Interviewer: The target is DNA cytosine methyltransferase, possibly a single domain of it: MRVLVACEFSGIARDAFMAAGHEAYSCDLLPTERPGPHMREDAIVAAYERGPWDMMIAHPPCTVMAVSGARWWEGREKEQLAAIRFAMGLACAPIQRICIENPVSILSTAWREPDQIIQPWQFGHEETKTTCLWLKNLPPLAPTKVMEKRNGNLTASGQNKLSPGPDRWKERSRTYEGIALAMATQWSRPLASQLELIA

The starting nanobody, numbered sequentially along its chain: QVQLVESGGGLVQPGGSLRLSCVDSRSIISSSTSNWYRQAPGKERELVAALSPDGFIYYADSVKGRFTISRDNAKNTVYLQMRDLKPEDTAVYYCNLYRLRYPEFSPWGQGTQVTVSS

This is the structural model for those sequences.
């Protein structure tokens, strides 16, 4: 399939889909951190004008939408509205299979409830980071490797445990290789195993 | 208070068949993804099969064509039909019901042993 990984500069999800045999492209305004097919442009342009795409996995920016950053986005309502419109623009793209991935965010109230909530500890990581999935024509992910150790990146008050600094945004936007692998392997099959359902 | 009861494990010869059952006392099976995992001695627990509420099915490559996941909503039961069993299928098999918006409250069964040996 031709797969667009929108709002990704790490290359982790793109590379997972390529390893599964897909023609995958990452898209971000930032240059990619890994060699491979990458478009430095607006993800809306990529989704609507660089197709056709069989699937899109999108990680729209969450700085002003995430509940963990609620103290930060207070007073930035115009930026929040723009971020919501951007995410919904991606969700409405003319692409058959879409996953919108975001942390716990106001998309749940501004748009709709996510179809699925996952945690990195379901996919082989020793971390907790509540991750919401909005799915169009994609099955929910099945947990691949459930870990007992489940370290959070947040304090009891909801503050991040990560030190402040110029690279904090990279840590908060970290792509989880186990989740990327699950997407690439579980979403590589045709949607309809209708004969298996009937049998 | 969630209770999943697994059964149907046992000792079987290579090429044999077993049918595992998982009974859900809270009747949440129709709104959950039903998962079967296995854990072999000295190995990590791995996903074997999954059946979503909407009927989408996933199988690990190691079991495709040999295992069949199904459910009976009237009996609140998930099944794993295992055919053409091999020694590498020897493991404790676990049922899990994943509530799609509540990963922390997704119950597990106690496990049932499957042993494939000549």

Designer: Every structure and binding effect here comes from computation, not from measurement.

Interviewer: What happens with glutamate in place of the binder's Tyr98, in CDR3?

Designer: The mutant scores far below the starting design. Tyr98 lies against the target's Gln116 and Pro143, and hydrogen-bonds to Gln116 and the backbone of Ile117. With glutamate, no reliable binding pose emerges. Probably a charged chain cannot replace a ring that supplies both a broad surface and a hydroxyl.

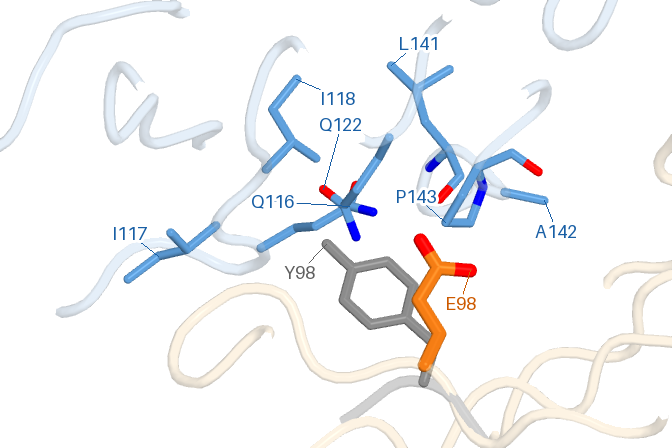
Glutamate in place of Tyr98 near Gln116, Ile117 and Pro143, with the old side chain gray, the new one orange and target residues blue. Each close-up shows one of several predicted models, with close polar atoms joined by dashes; a bond that most other predictions lack is treated as absent in the text.

Interviewer: And aspartate in place of Tyr98?

Designer: The modelled interface again deteriorates sharply, with no dependable pose. Aspartate has the same charge and even less reach, so it likely leaves the tyrosine's space unfilled.

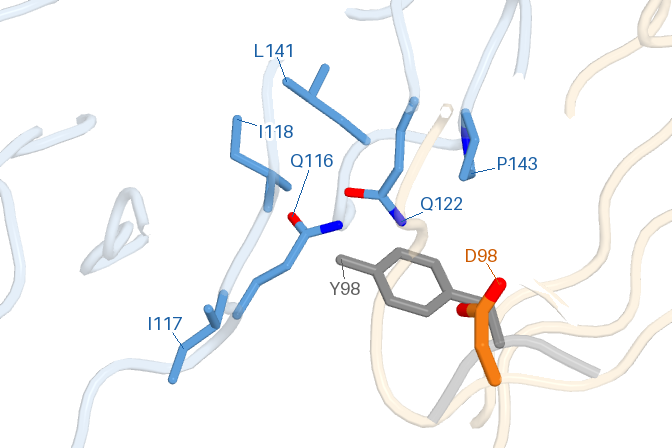
Aspartate in place of Tyr98, with the target's Gln116, Ile117 and Pro143.

Interviewer: What about phenylalanine in place of Tyr59, in CDR2?

Designer: This scores above the starting design and becomes the incumbent. Tyr59 has no steady contact, whereas Phe59 makes a backbone hydrogen bond to the target's Arg189. Elsewhere, the binder's Glu44 stops nestling against the target's Lys145. Since the new bond uses the backbone, removing the hydroxyl may help indirectly, by changing how this segment sits.

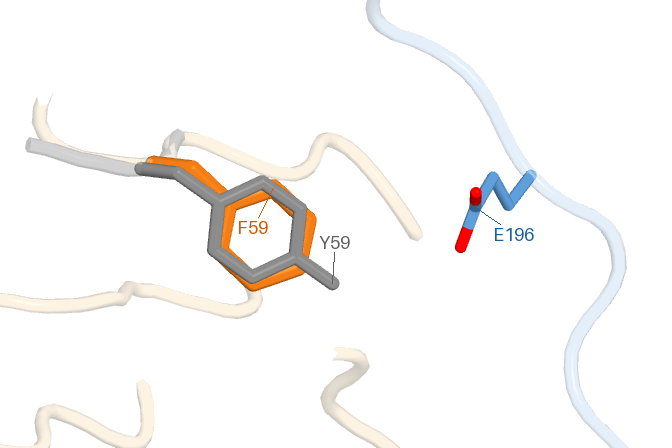
Phenylalanine in place of Tyr59, with the target's Glu196.

Interviewer: With Phe59 kept, how does threonine in place of Ser52 fare?

Designer: Far below the incumbent. Ser52, in CDR2, rests against the target's Pro140, and the mutant has no trustworthy pose. Threonine keeps the hydroxyl and adds only a methyl, which suggests very little spare room.

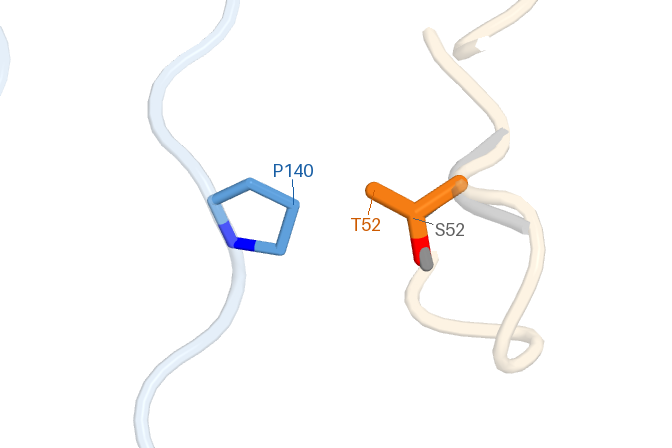
Threonine in place of Ser52, beside the target's Pro140.

Interviewer: Isoleucine in place of Leu100, in CDR3?

Designer: The modelled interface deteriorates greatly. Leu100 fits against the target's Gln116 and Pro140, while its backbone hydrogen-bonds to that of Ile117 on a target strand. Isoleucine leaves the pose uncertain. It is equally large and greasy but branches nearer the backbone, so shape seems to matter.

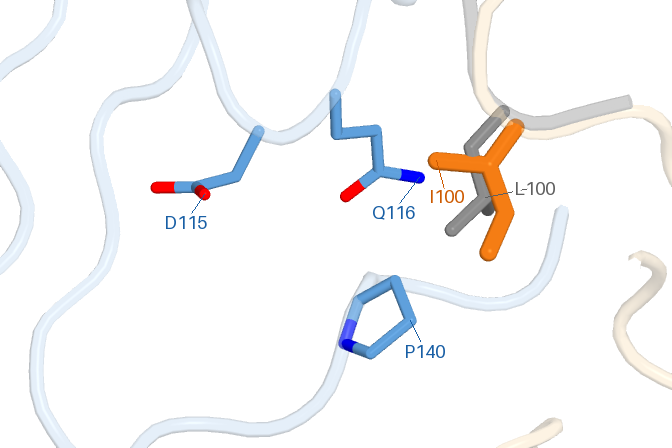
Isoleucine in place of Leu100, with the target's Asp115, Gln116 and Pro140.

Interviewer: What does aspartate in place of Tyr98 do now that Phe59 is present?

Designer: It scores far below the incumbent. Without the tyrosine that engages the target's Gln116, Ile117 and Pro143, there is again no reliable pose, so Phe59 does not compensate.

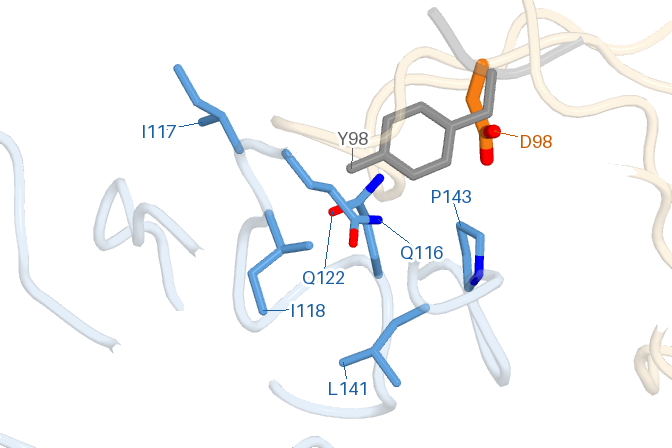
Aspartate in place of Tyr98, near the target's Gln116, Ile117 and Pro143.

Interviewer: And valine in place of Ser52?

Designer: That mutant also falls far below the incumbent. Serine's contact with the target's Pro140 gives way to an unresolved pose. Valine and threonine differ in polarity but share a branched shape, making crowding the likelier explanation for both.

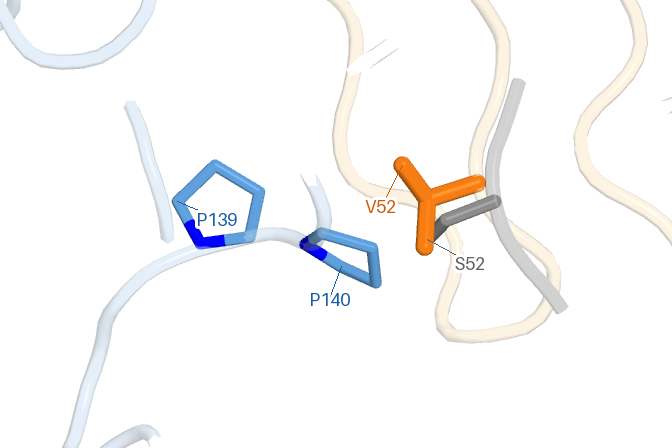
Valine in place of Ser52, with the target's Pro139 and Pro140.

Interviewer: What comes of glycine in place of Phe56, in CDR2?

Designer: A large deterioration in the modelled interface. Phe56 covers the target's Pro139 and Leu191, nonpolar partners well suited to a ring. With glycine the binder finds no convincing pose, perhaps because this design depends on that cover.

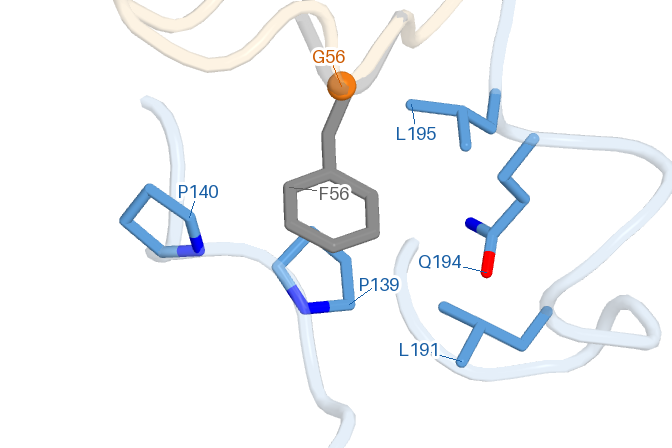
Glycine in place of Phe56, with the target's Pro139, Leu191 and Gln194.

Interviewer: Tryptophan in place of Pro103, in CDR3?

Designer: It scores far below the incumbent. Pro103 tucks against the target's Ile117, Gln119 and Trp121, while the tryptophan mutant cannot be placed reliably. Added bulk, the loss of proline's constraint on the loop, or both could be responsible.

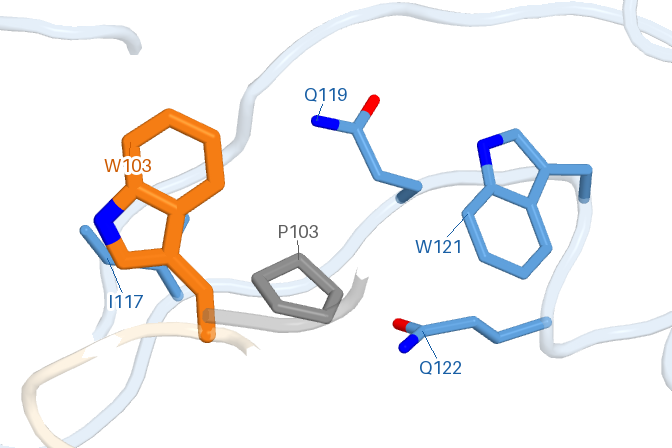
Tryptophan in place of Pro103, among the target's Ile117, Gln119 and Trp121.

Interviewer: How about leucine in place of Phe56?

Designer: The modelled interface deteriorates severely. No dependable pose remains to show whether leucine reaches the ring's partners, the target's Pro139 and Leu191. In this design, being hydrophobic is apparently not enough.

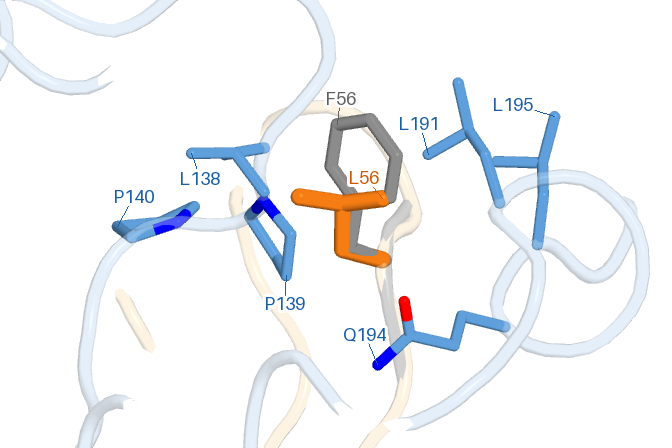
Leucine in place of Phe56, near the target's Pro139 and Leu191.

Interviewer: And valine in place of its neighbor, Gly55?

Designer: The mutant scores far below the incumbent. Gly55 only grazes the target's Gln194, Leu195 and Ile198. Valine settles against Ile198, but the binder's Glu104 loses its contact with the target's Trp121. Valine may strain a turn that suits glycine and shift the binder, so a new contact need not be a net gain.

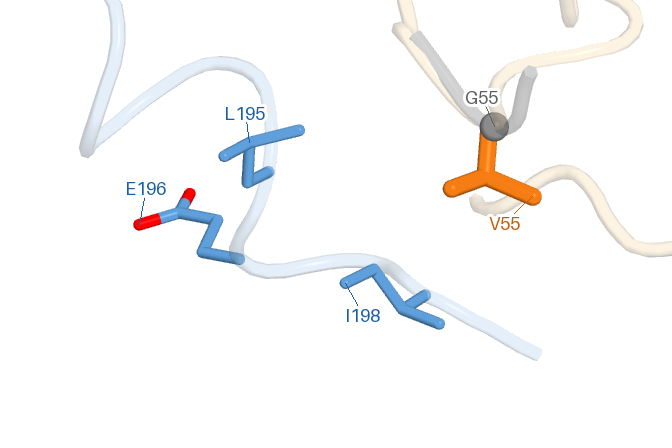
Valine in place of Gly55, with the target's Leu195, Glu196 and Ile198.

Interviewer: What about tyrosine in place of Leu100?

Designer: Its modelled interface deteriorates greatly. Leucine's fit against the target's Gln116 and Pro140 and its backbone bond to Ile117 give way to an uncertain pose. Taken with isoleucine, this suggests a site particular about both size and shape.

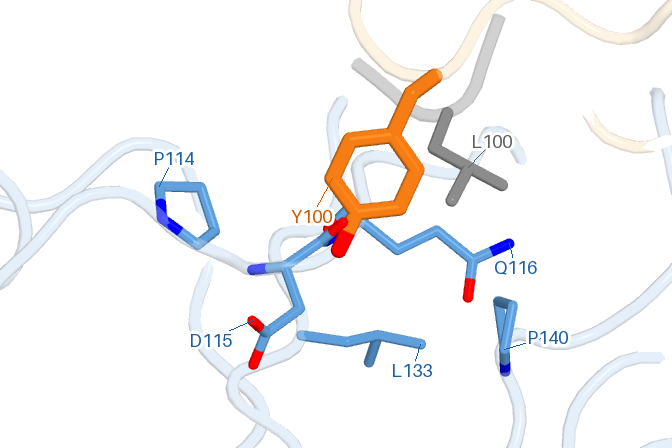
Tyrosine in place of Leu100, with the target's Asp115, Gln116 and Pro140.

Interviewer: Aspartate in place of Phe105, in CDR3?

Designer: This scores above the incumbent and takes over. Neither side chain touches the target steadily, so contacts do not explain the gain. An effect on the loop's conformation is possible, but only a guess.

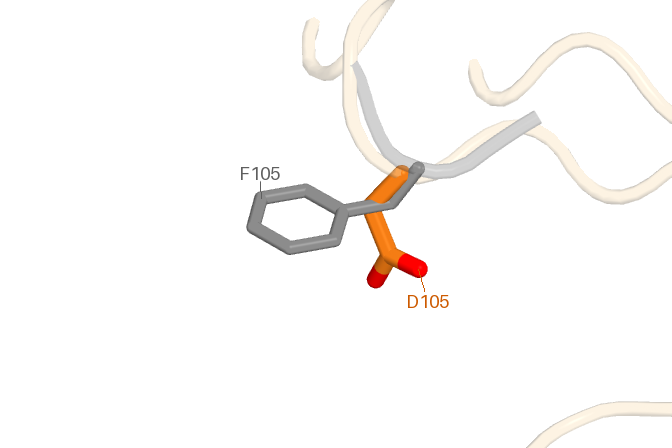
Aspartate in place of Phe105, with no target residue close enough to draw.

Interviewer: On top of Phe59 and Asp105, what does leucine in place of Thr33 do?

Designer: The modelled interface improves, giving a new incumbent. Thr33, in CDR1, just brushes the target's Pro140, whereas leucine sits against Ala142. The binder's Tyr98 also gains contact with the target's Gln122. The longer nonpolar chain plausibly fills space over this hydrophobic loop.

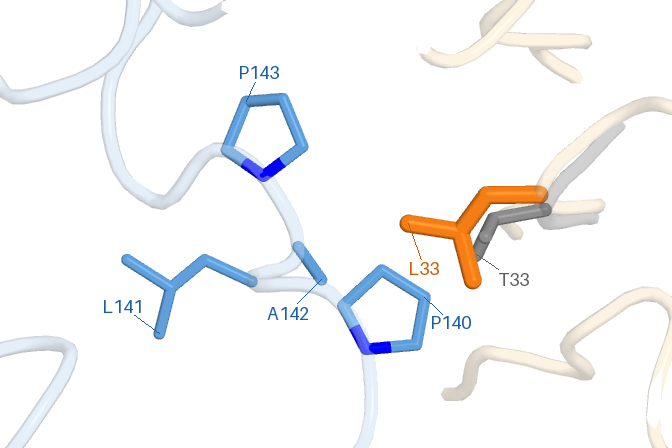
Leucine in place of Thr33, beside the target's Pro140, Leu141, Ala142 and Pro143.

Interviewer: How does glycine in place of Phe56 fare in this background?

Designer: It scores about level with the incumbent, which stays. The ring here touches the target's Pro139, Leu191 and Gln194, and glycine makes no steady contact. Yet the same replacement was very costly earlier. Asp105, Leu33 or both may have made the binder less dependent on this ring.

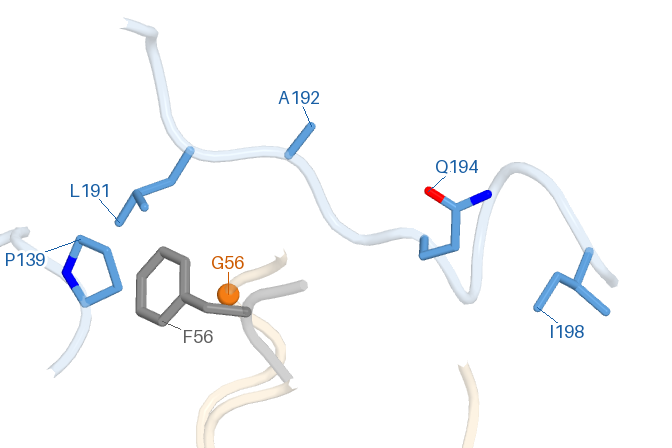
Glycine in place of Phe56, near the target's Pro139, Leu191 and Gln194.

Interviewer: Leucine in place of Ile57, in CDR2?

Designer: The modelled interface is essentially unchanged, and Ile57 stays. Both side chains meet the target's Leu197, and leucine also reaches Gln194. This helical patch seems to accept either hydrophobic shape.

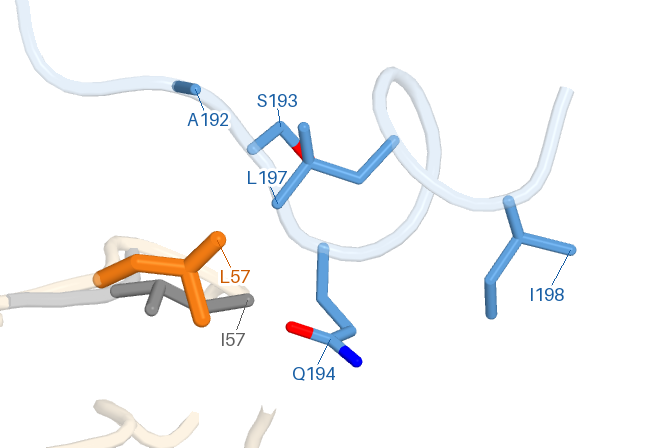
Leucine in place of Ile57, with the target's Gln194 and Leu197.

Interviewer: And phenylalanine in place of Tyr58, next door?

Designer: The mutant scores roughly even with the incumbent and is not kept. Phenylalanine retains tyrosine's contact with the target's Gln186 and adds Thr185. The hydroxyl appears dispensable.

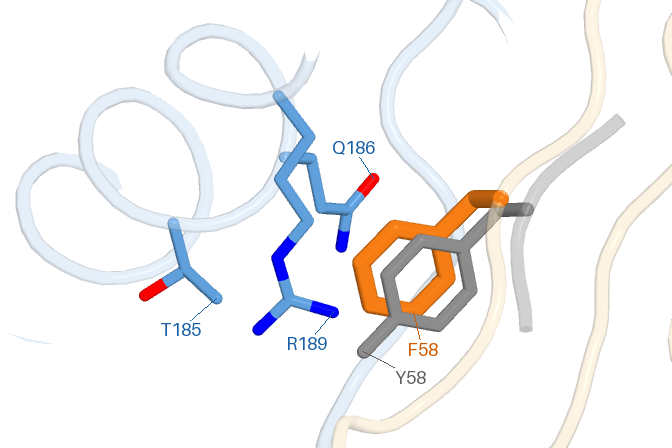
Phenylalanine in place of Tyr58, with the target's Thr185, Gln186 and Arg189.

Interviewer: What about serine in place of Glu104, in CDR3?

Designer: The modelled interface holds steady, so the incumbent remains. Glu104 hydrogen-bonds to the target's Gln119 and leans on Trp121, while serine loses the bond and only skims Trp121. Those contacts seem to contribute little here, perhaps because water competes well for such polar groups.

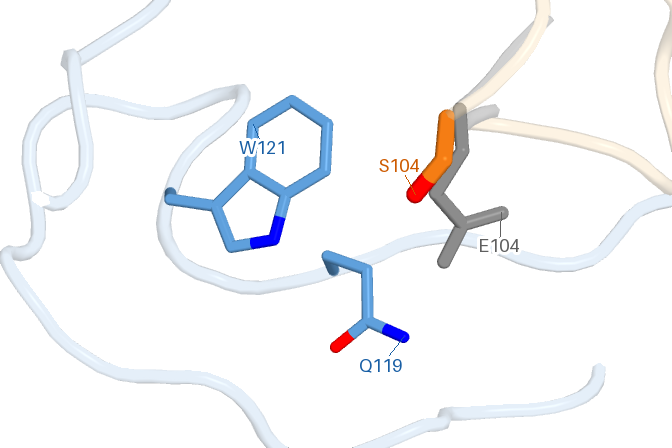
Serine in place of Glu104, beside the target's Gln119 and Trp121.

Interviewer: Which design is best overall?

Designer: The one with leucine in place of Thr33, phenylalanine in place of Tyr59 and aspartate in place of Phe105. It scores far above the start, with a confidently predicted interface, though actual binding is unknown.

Its sequence is: QVQLVESGGGLVQPGGSLRLSCVDSRSIISSSLSNWYRQAPGKERELVAALSPDGFIYFADSVKGRFTISRDNAKNTVYLQMRDLKPEDTAVYYCNLYRLRYPEDSPWGQGTQVTVSS

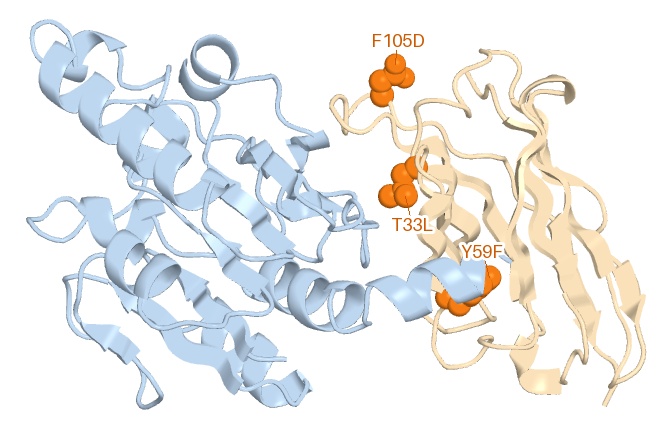
The whole final complex, target pale blue and binder pale orange, with side chains that differ from the start as orange spheres.

Interviewer: What does this target want from a binder?

Designer: The predictions favor a close fit to the target's strand around Gln116 and Ile117 and its loop from Pro139 to Pro143. On the binder, that means tyrosine at 98 for its ring and hydrogen bonds, leucine at 100, compact proline at 103, small serine at 52 and nonpolar leucine at 33. They also favor phenylalanine at 59 and aspartate at 105, though neither has a steady target contact in the final model.

Around this core, the binder's Tyr37, Leu47 and Trp108 meet the target's Pro143, Ala142 and Val146, respectively. The binder's Glu44 and Asp61 form salt bridges with the target's Lys145 and Arg189. None of these was varied, so their importance is untested.

Binder positions 57, 58 and 104 tolerate the replacements tried, and the ring at 56 matters in one background but little in the final one. The predictions argue against acids at 98, branched side chains at 52, isoleucine or tyrosine at 100, tryptophan at 103 and valine in place of Gly55.